The target is a bacterial cupin domain protein.

Target sequence: MPRLIQASARIEAAGEPPKVIDEFIGRVNSGTEALSIAKMISPQGWSEPGQTPEFDEYTVVLRGALHVESREATQIVSAGQAIITSAGEWVRYSTPDGETEYLAVCLPAFSPDTVHRDE

Starting binder sequence: RETELEIARREYIAIFDRRAALNKQGVDPNSPEMQRVKREYQEAINRYRRAAEAAGDLDSFPPGPH

Structure prediction before any mutation:
Amino acid sequence: MPRLIQASARIEAAGEPPKVIDEFIGRVNSGTEALSIAKMISPQGWSEPGQTPEFDEYTVVLRGALHVESREATQIVSAGQAIITSAGEWVRYSTPDGETEYLAVCLPAFSPDTVHRDE
Amino acid sequence: RETELEIARREYIAIFDRRAALNKQGVDPNSPEMQRVKREYQEAINRYRRAAEAAGDLDSFPPGPH
Repeated sequence: MPRLIQASARIEAAGEPPKVIDEFIGRVNSGTEALSIAKMISPQGWSEPGQTPEFDEYTVVLRGALHVESREATQIVSAGQAIITSAGEWVRYSTPDGETEYLAVCLPAFSPDTVHRDE
Repeated sequence: RETELEIARREYIAIFDRRAALNKQGVDPNSPEMQRVKREYQEAINRYRRAAEAAGDLDSFPPGPH
């Protein structure tokens, strides 16, 4: 029988206005370890430290634009586009141009132990 | 001496792992144990956010994927 996920695990991260994270599938909502699926709404001007994750990440931008910095270049992922970041790659994400809504799929599922953000 | 930010980070990771373990075990999401863990999870996130703000280091340990 298919399993309905009744609601996301929602978190408001630090900032003003806050970034909003909704995990639908993953370790802390569905108990899924194979992958996680989360939706984010990041405000204009949001950024975070770079990261070197142990997971592959697939990001689909639904609204706005996500800036993805790598060691080679910065790529702008606009609504209707997607980007793949591979495990072991350093990347830094930001939304300097406006509020951005996007989905992230982590393979395997996201964990704070595997994301390896810069200090 | 461990800073407030370091304490908050360690507690967030601990409660993340506990919630993940209960989900993996198939604990009823409406059970008293899961409800308590969900509440403790939100409290750990709030403590981490406040500690990051107090240290002037917002988003130093964001709670989820980018």

All structures and binding effects described here are computed predictions, not experimental findings.

## Round 1: F16Y

F16, on the binder's first helix, lies against the target's R27, V28, F110, S111 and P112. Would F16Y be worth keeping? Not especially: predicted binding barely changes, so the starting design remains the parent, the best design so far.

Y16 still covers the target's R27, V28 and P112. It trades its packing on F110 and S111 for a hydrogen bond to the F110 backbone, while the binder's D17 gains a salt bridge to the target's R27. The gains and losses may simply cancel.

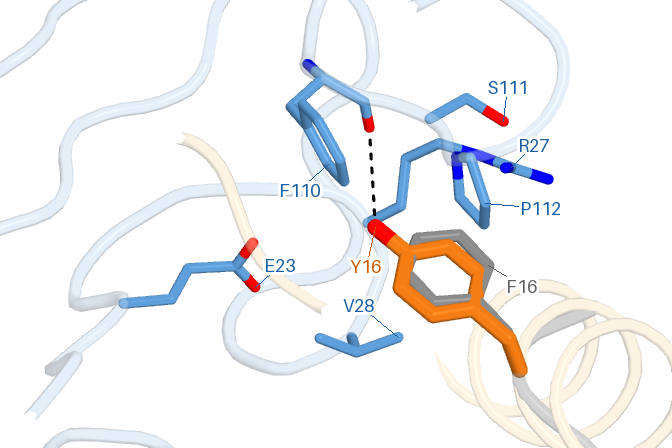
F16Y near target residues R27, V28, F110, S111 and P112, with the old side chain gray, the new one orange and the target's residues blue. Throughout, dashed lines are the polar contacts of just the one model drawn; the text follows the consensus of the predictions, so the two can differ.

## Round 2: Y12L

One helical turn earlier, the binder's Y12 rests on the target's P112. Does Y12L bind more tightly or more loosely than the parent? More loosely, by prediction, so Y12 stays.

L12 makes no lasting contact with the target. New contacts elsewhere, including a salt bridge from the binder's R9 to the target's E119, do not compensate. Aromatic rings stack well on proline, and leucine probably lacks the reach and the flat face to do so.

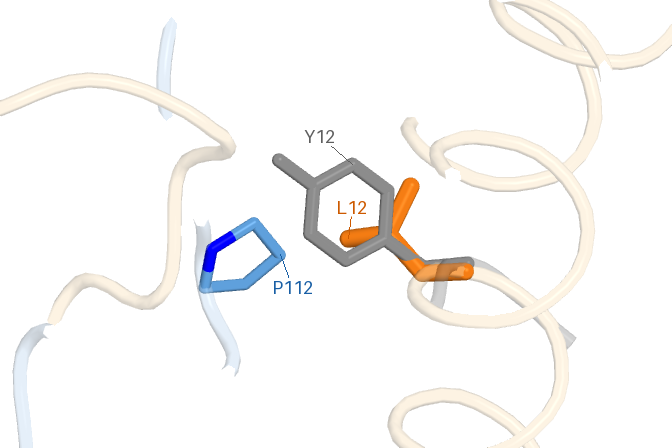
Y12L beside the target's P112.

## Round 3: N23D

N23, farther along the first helix, hydrogen-bonds to the backbone of the target's R27 and V28 and touches G31. Is N23D a stronger binder than the parent? No, it is predicted to be far weaker, and it is dropped.

The model cannot place this variant with confidence, so we must reason from the parent. Asparagine's amide can donate hydrogen bonds to backbone carbonyls. Aspartate has nearly the same shape but cannot donate, and would likely press a negative charge against those oxygens.

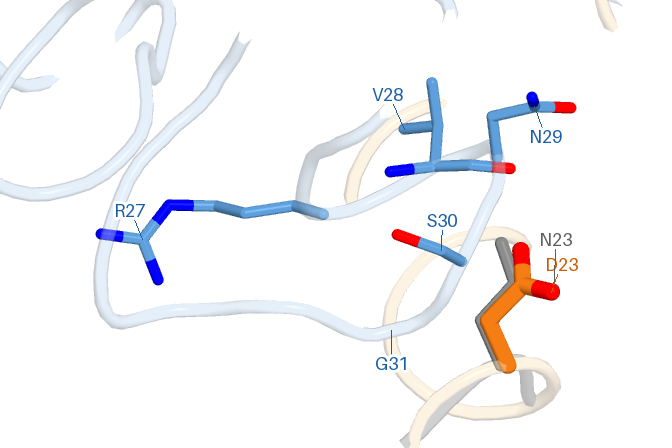
N23D with the target loop from R27 to G31.

## Round 4: P63Q

In the binder's C-terminal tail, P63 sits on the target's strand residues I11, A13 and I21. Would P63Q be worth adopting? No, modelled binding declines, and the parent stands.

Q63 touches only A13 of the three. The binder's P62 also loses its backbone hydrogen bond to the target's R117, although P65 picks up a contact with the target's C106. A compact, nonpolar ring probably suits this hydrophobic patch better than a flexible, polar side chain.

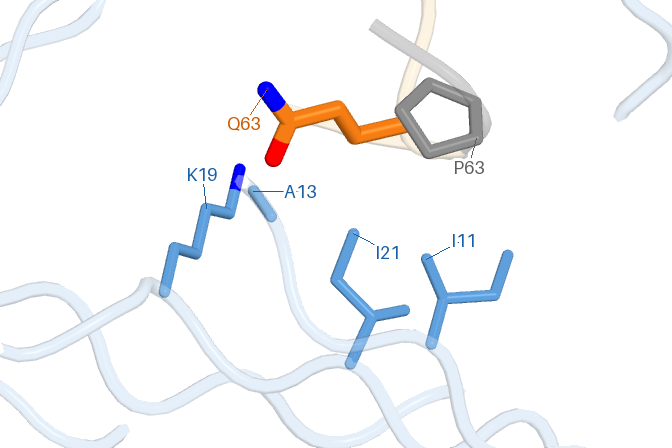
P63Q with the target's I11, A13, K19 and I21.

## Round 5: R19F

The binder's R19, on the first helix, leans on the target's V28 and hydrogen-bonds to its backbone. Does R19F tighten or loosen binding? Neither: it is expected to bind about as well as the parent, which is retained.

F19 still touches V28, but the hydrogen bond is gone. The binder's F16 and Y41 also lose contact with the target's F110 and I11, respectively. The bond appears dispensable, perhaps because a ring against valine makes up for it.

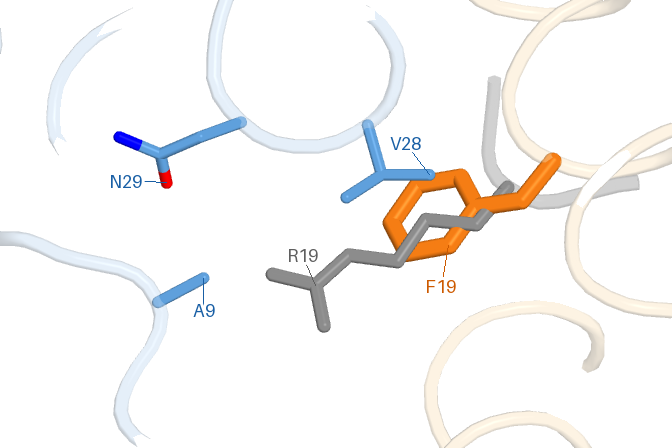
R19F with the target's A9, V28 and N29.

## Round 6: P65K

P65, the binder's next-to-last residue, packs against the target's F110. Is P65K the stronger binder? No, the prediction is weaker binding, so the proline stays.

No reliable bound arrangement emerges to show us what lysine touches. The substitution replaces a rigid ring with a long, charged chain, which could both spoil the fit against F110 and loosen the end of the tail.

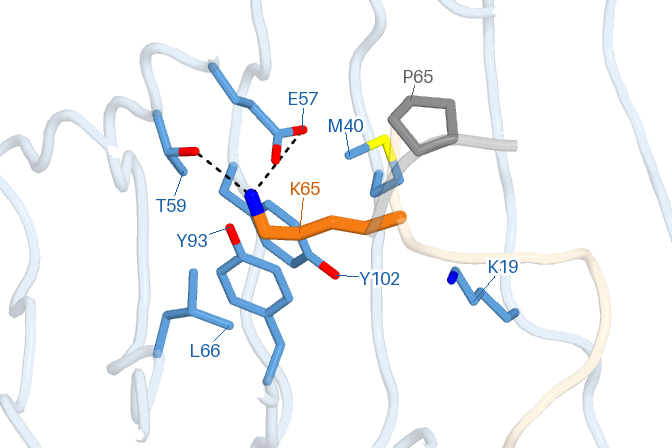
P65K with the target's K19, M40, E57, T59, L66, Y93 and Y102.

## Round 7: I45F

On the binder's second helix, I45 meets the target's I11. If we made I45F, would we want to keep it? No, computed binding falls, and we leave it behind.

The variant's position on the target is uncertain, so its contacts offer no explanation. Both side chains are hydrophobic, which suggests a problem of shape: the larger ring may not fit where isoleucine does.

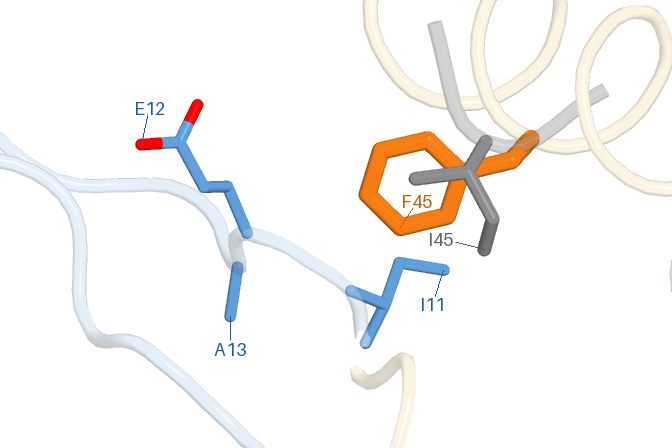
I45F with the target's I11, E12 and A13.

## Round 8: A20I

The binder's A20, on the first helix, lies against the target's R27. Will A20I hold the target more tightly or more loosely? Far more loosely, the model predicts, and the parent is unchanged.

Here too the model finds no trustworthy placement. An alanine in contact often marks a spot where two surfaces come very close. A branched isoleucine could push the helix away and disturb the binder's F16 and N23, a turn to either side.

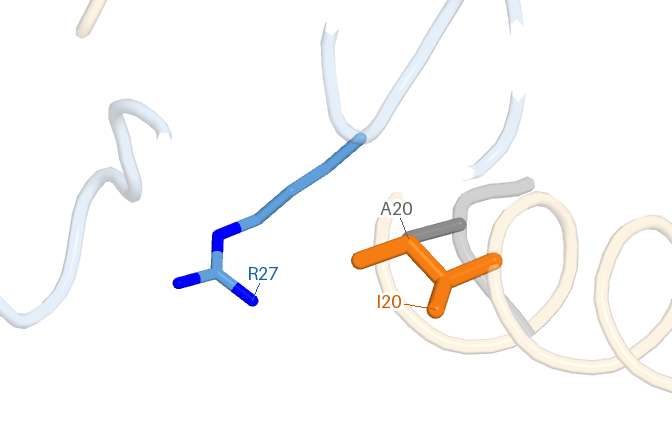
A20I beside the target's R27.

## Round 9: N23W

We return to the binder's N23, which bonds to the backbone of the target's R27 and V28 and touches G31. Is N23W stronger than the parent? No, it is predicted to be weaker, though the drop is smaller than with aspartate. N23 stays.

W23 spreads over the target's V28, N29, S30 and G31 and keeps the hydrogen bond to V28, but loses the one to R27. Both substitutions suggest that this loop rewards a small, neutral donor able to reach both backbone sites, and that covering more surface is not enough.

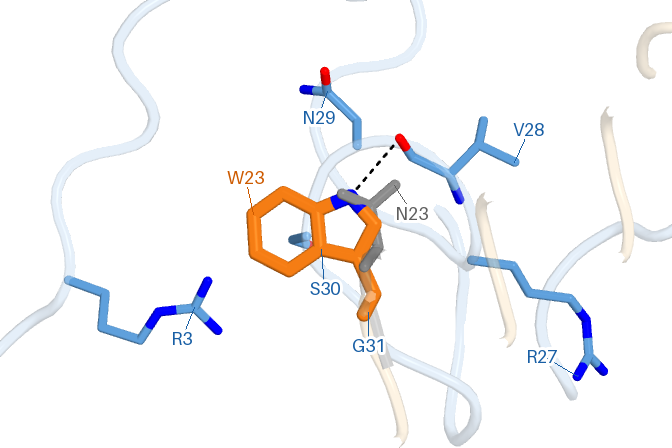
N23W with the target's R3 and the loop from R27 to G31.

## Round 10: D59E

D59, in the binder's tail, only grazes the target's S47 and P49. Is D59E worth adopting? Not really: modelled binding is about the same, and D59 is retained.

The longer E59 hydrogen-bonds to the target's S47, lies along S47, E48 and P49, and forms a salt bridge with R92. Why so little return? The contacts do not say, though polar interactions often gain little beyond what the same groups already get from water.

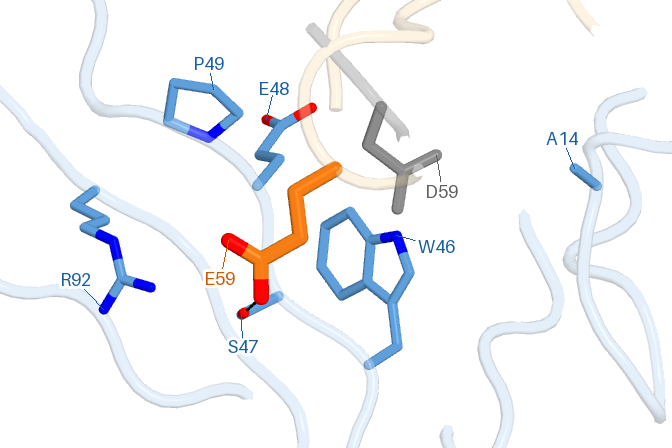
D59E with the target's A14, W46, S47, E48, P49 and R92.

## Round 11: P62S

The binder's P62, also in the tail, touches the target's E48 and R117, and its backbone hydrogen-bonds to R117. Does P62S bind more tightly or more loosely? More tightly, according to the prediction, and it becomes the new parent.

S62 keeps those contacts and adds a hydrogen bond to E48. The backbone of the binder's P65 also gains hydrogen bonds to the target's Q51 and R117. Removing proline's constraint may let the tail settle more comfortably, so we cannot assume the bond to E48 is responsible.

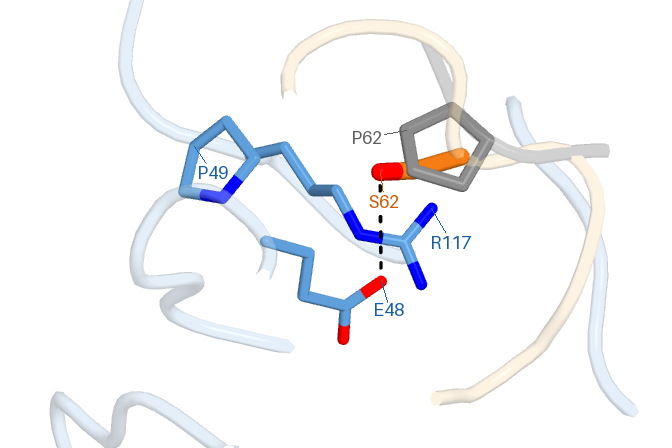
P62S with the target's E48, P49 and R117.

## Round 12: H66F

The binder ends in H66, which nestles against the target's E57, T59, Y93 and Y102. It hydrogen-bonds to E57 and T59, and through its backbone to K19 and Y102. Is H66F a stronger binder than the new parent? No, it is computed to be weaker, so histidine stays.

F66 packs among the target's M40, E57, Y93, Y102 and A104, but of its hydrogen bonds only the one to K19 survives. The binder's P65 also loses its bond to the target's Q51. This pocket seems to want a ring with polar atoms to satisfy E57 and T59.

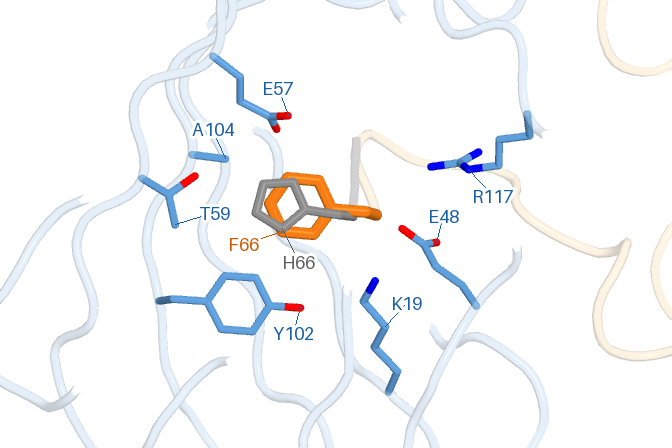
H66F with the target's K19, E48, E57, T59, Y102, A104 and R117.

## Round 13: Y12F

Back on the first helix, the binder's Y12 rests on the target's P112. Would Y12F be worth keeping? Yes, predicted binding improves, and the parent now carries Y12F+P62S.

F12 rests on P112 just as tyrosine does, so the contacts do not explain the gain. Taken with the leucine result, this suggests that the ring is what matters. The hydroxyl, which makes no hydrogen bond to the target, may only be a cost near a nonpolar surface.

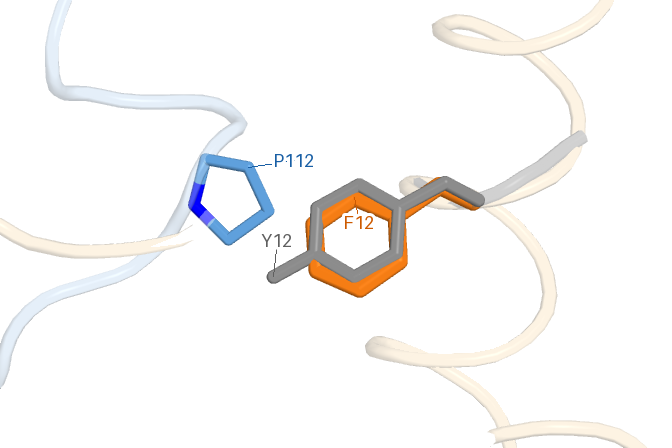
Y12F beside the target's P112.

## Round 14: F16L

The binder's F16 spans the target's R27, V28, F110, S111 and P112. Does F16L tighten or loosen the hold? It is predicted to loosen it greatly, and F16 stays.

L16 reaches only R27, and the binder shifts on the target. Its A20 loses contact with the target's R27, and its N23 loses the hydrogen bond there. New contacts from the binder's R9, I13 and R19 do not make up the loss. Since tyrosine is tolerated and leucine is not, an aromatic ring is probably needed to bridge the two target loops.

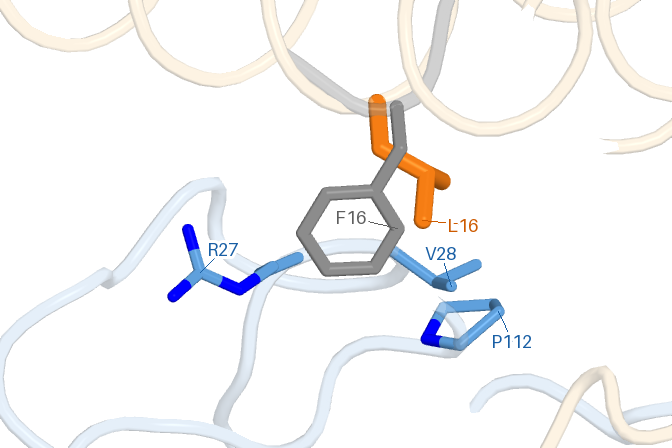
F16L with the target's R27, V28 and P112, the old binder laid onto the new pose.

## Round 15: S62Q

The binder's S62 hydrogen-bonds to the target's E48, touches R117 and bonds to R117 through its backbone. Is S62Q stronger than the parent? Yes, it is modelled as stronger, and it becomes the parent.

Q62 packs on E48 and R117 and keeps the backbone bond, but makes no hydrogen bond to E48. The binder's F61 now packs on the target's A14 and forms a backbone-to-backbone hydrogen bond with it, and P63 gains contact with the target's A13. Meanwhile the binder's D59 and P65 lose their bonds to the target's S47 and Q51. Both successful substitutions at position 62 may work through how the whole tail lies, since the bond to E48 proves unnecessary.

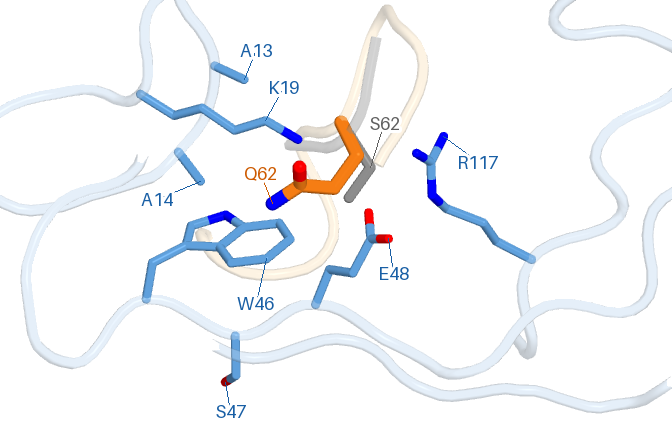
S62Q with the target's A13, A14, K19, W46, S47, E48 and R117.

## Round 16: S60A

S60, in the binder's tail, just brushes the target's P49. Would S60A be worth taking forward? No, predicted binding declines, so serine stays.

A60 brushes P49 just as lightly, and the binder's L58 loses contact with the target's A14. The direct contacts explain little. Serine's hydroxyl may help shape the tail, which would make the effect indirect.

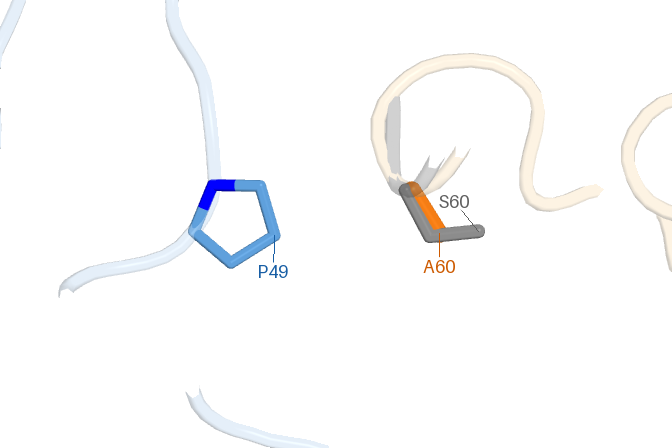
S60A beside the target's P49.

## What does this target want?

The best design is the one from round 15, which differs from the start by Y12F+P62Q. It is predicted to bind far better than the starting binder, with a confidently modelled interface.

Final binder sequence: RETELEIARREFIAIFDRRAALNKQGVDPNSPEMQRVKREYQEAINRYRRAAEAAGDLDSFQPGPH

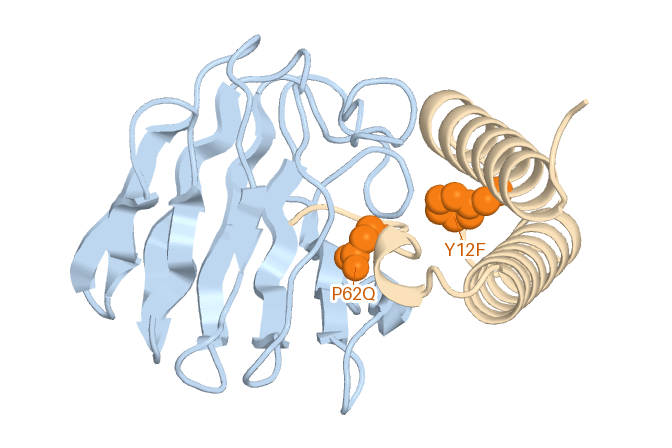
The whole final complex, with the target pale blue, the binder pale orange and the side chains that differ from the start as orange spheres.

On the binder's first helix, the predictions favor phenylalanine at position 12 against the target's P112, and phenylalanine or tyrosine at 16 between the target's R27–V28 and F110–P112. They favor a small alanine at 20 and asparagine at 23, which bonds to the target's backbone. Position 19 accepts arginine or phenylalanine. On the second helix, isoleucine at 45 suits the target's I11.

In the binder's tail, they favor serine at 60 and glutamine at 62, where serine also beats proline. Proline is preferred at 63 and 65, against the target's hydrophobic side chains, and histidine at 66, in the pocket lined by the target's E57, T59, Y93 and Y102.

The predictions argue most strongly against leucine at binder position 16, isoleucine at 20 and aspartate at 23, and also against leucine at 12, extra bulk at 23 or 45, and a nonpolar ring at 66. Added contacts alone promise little, as glutamate at 59 shows. The models favor side chains whose size and polarity match the surface they meet.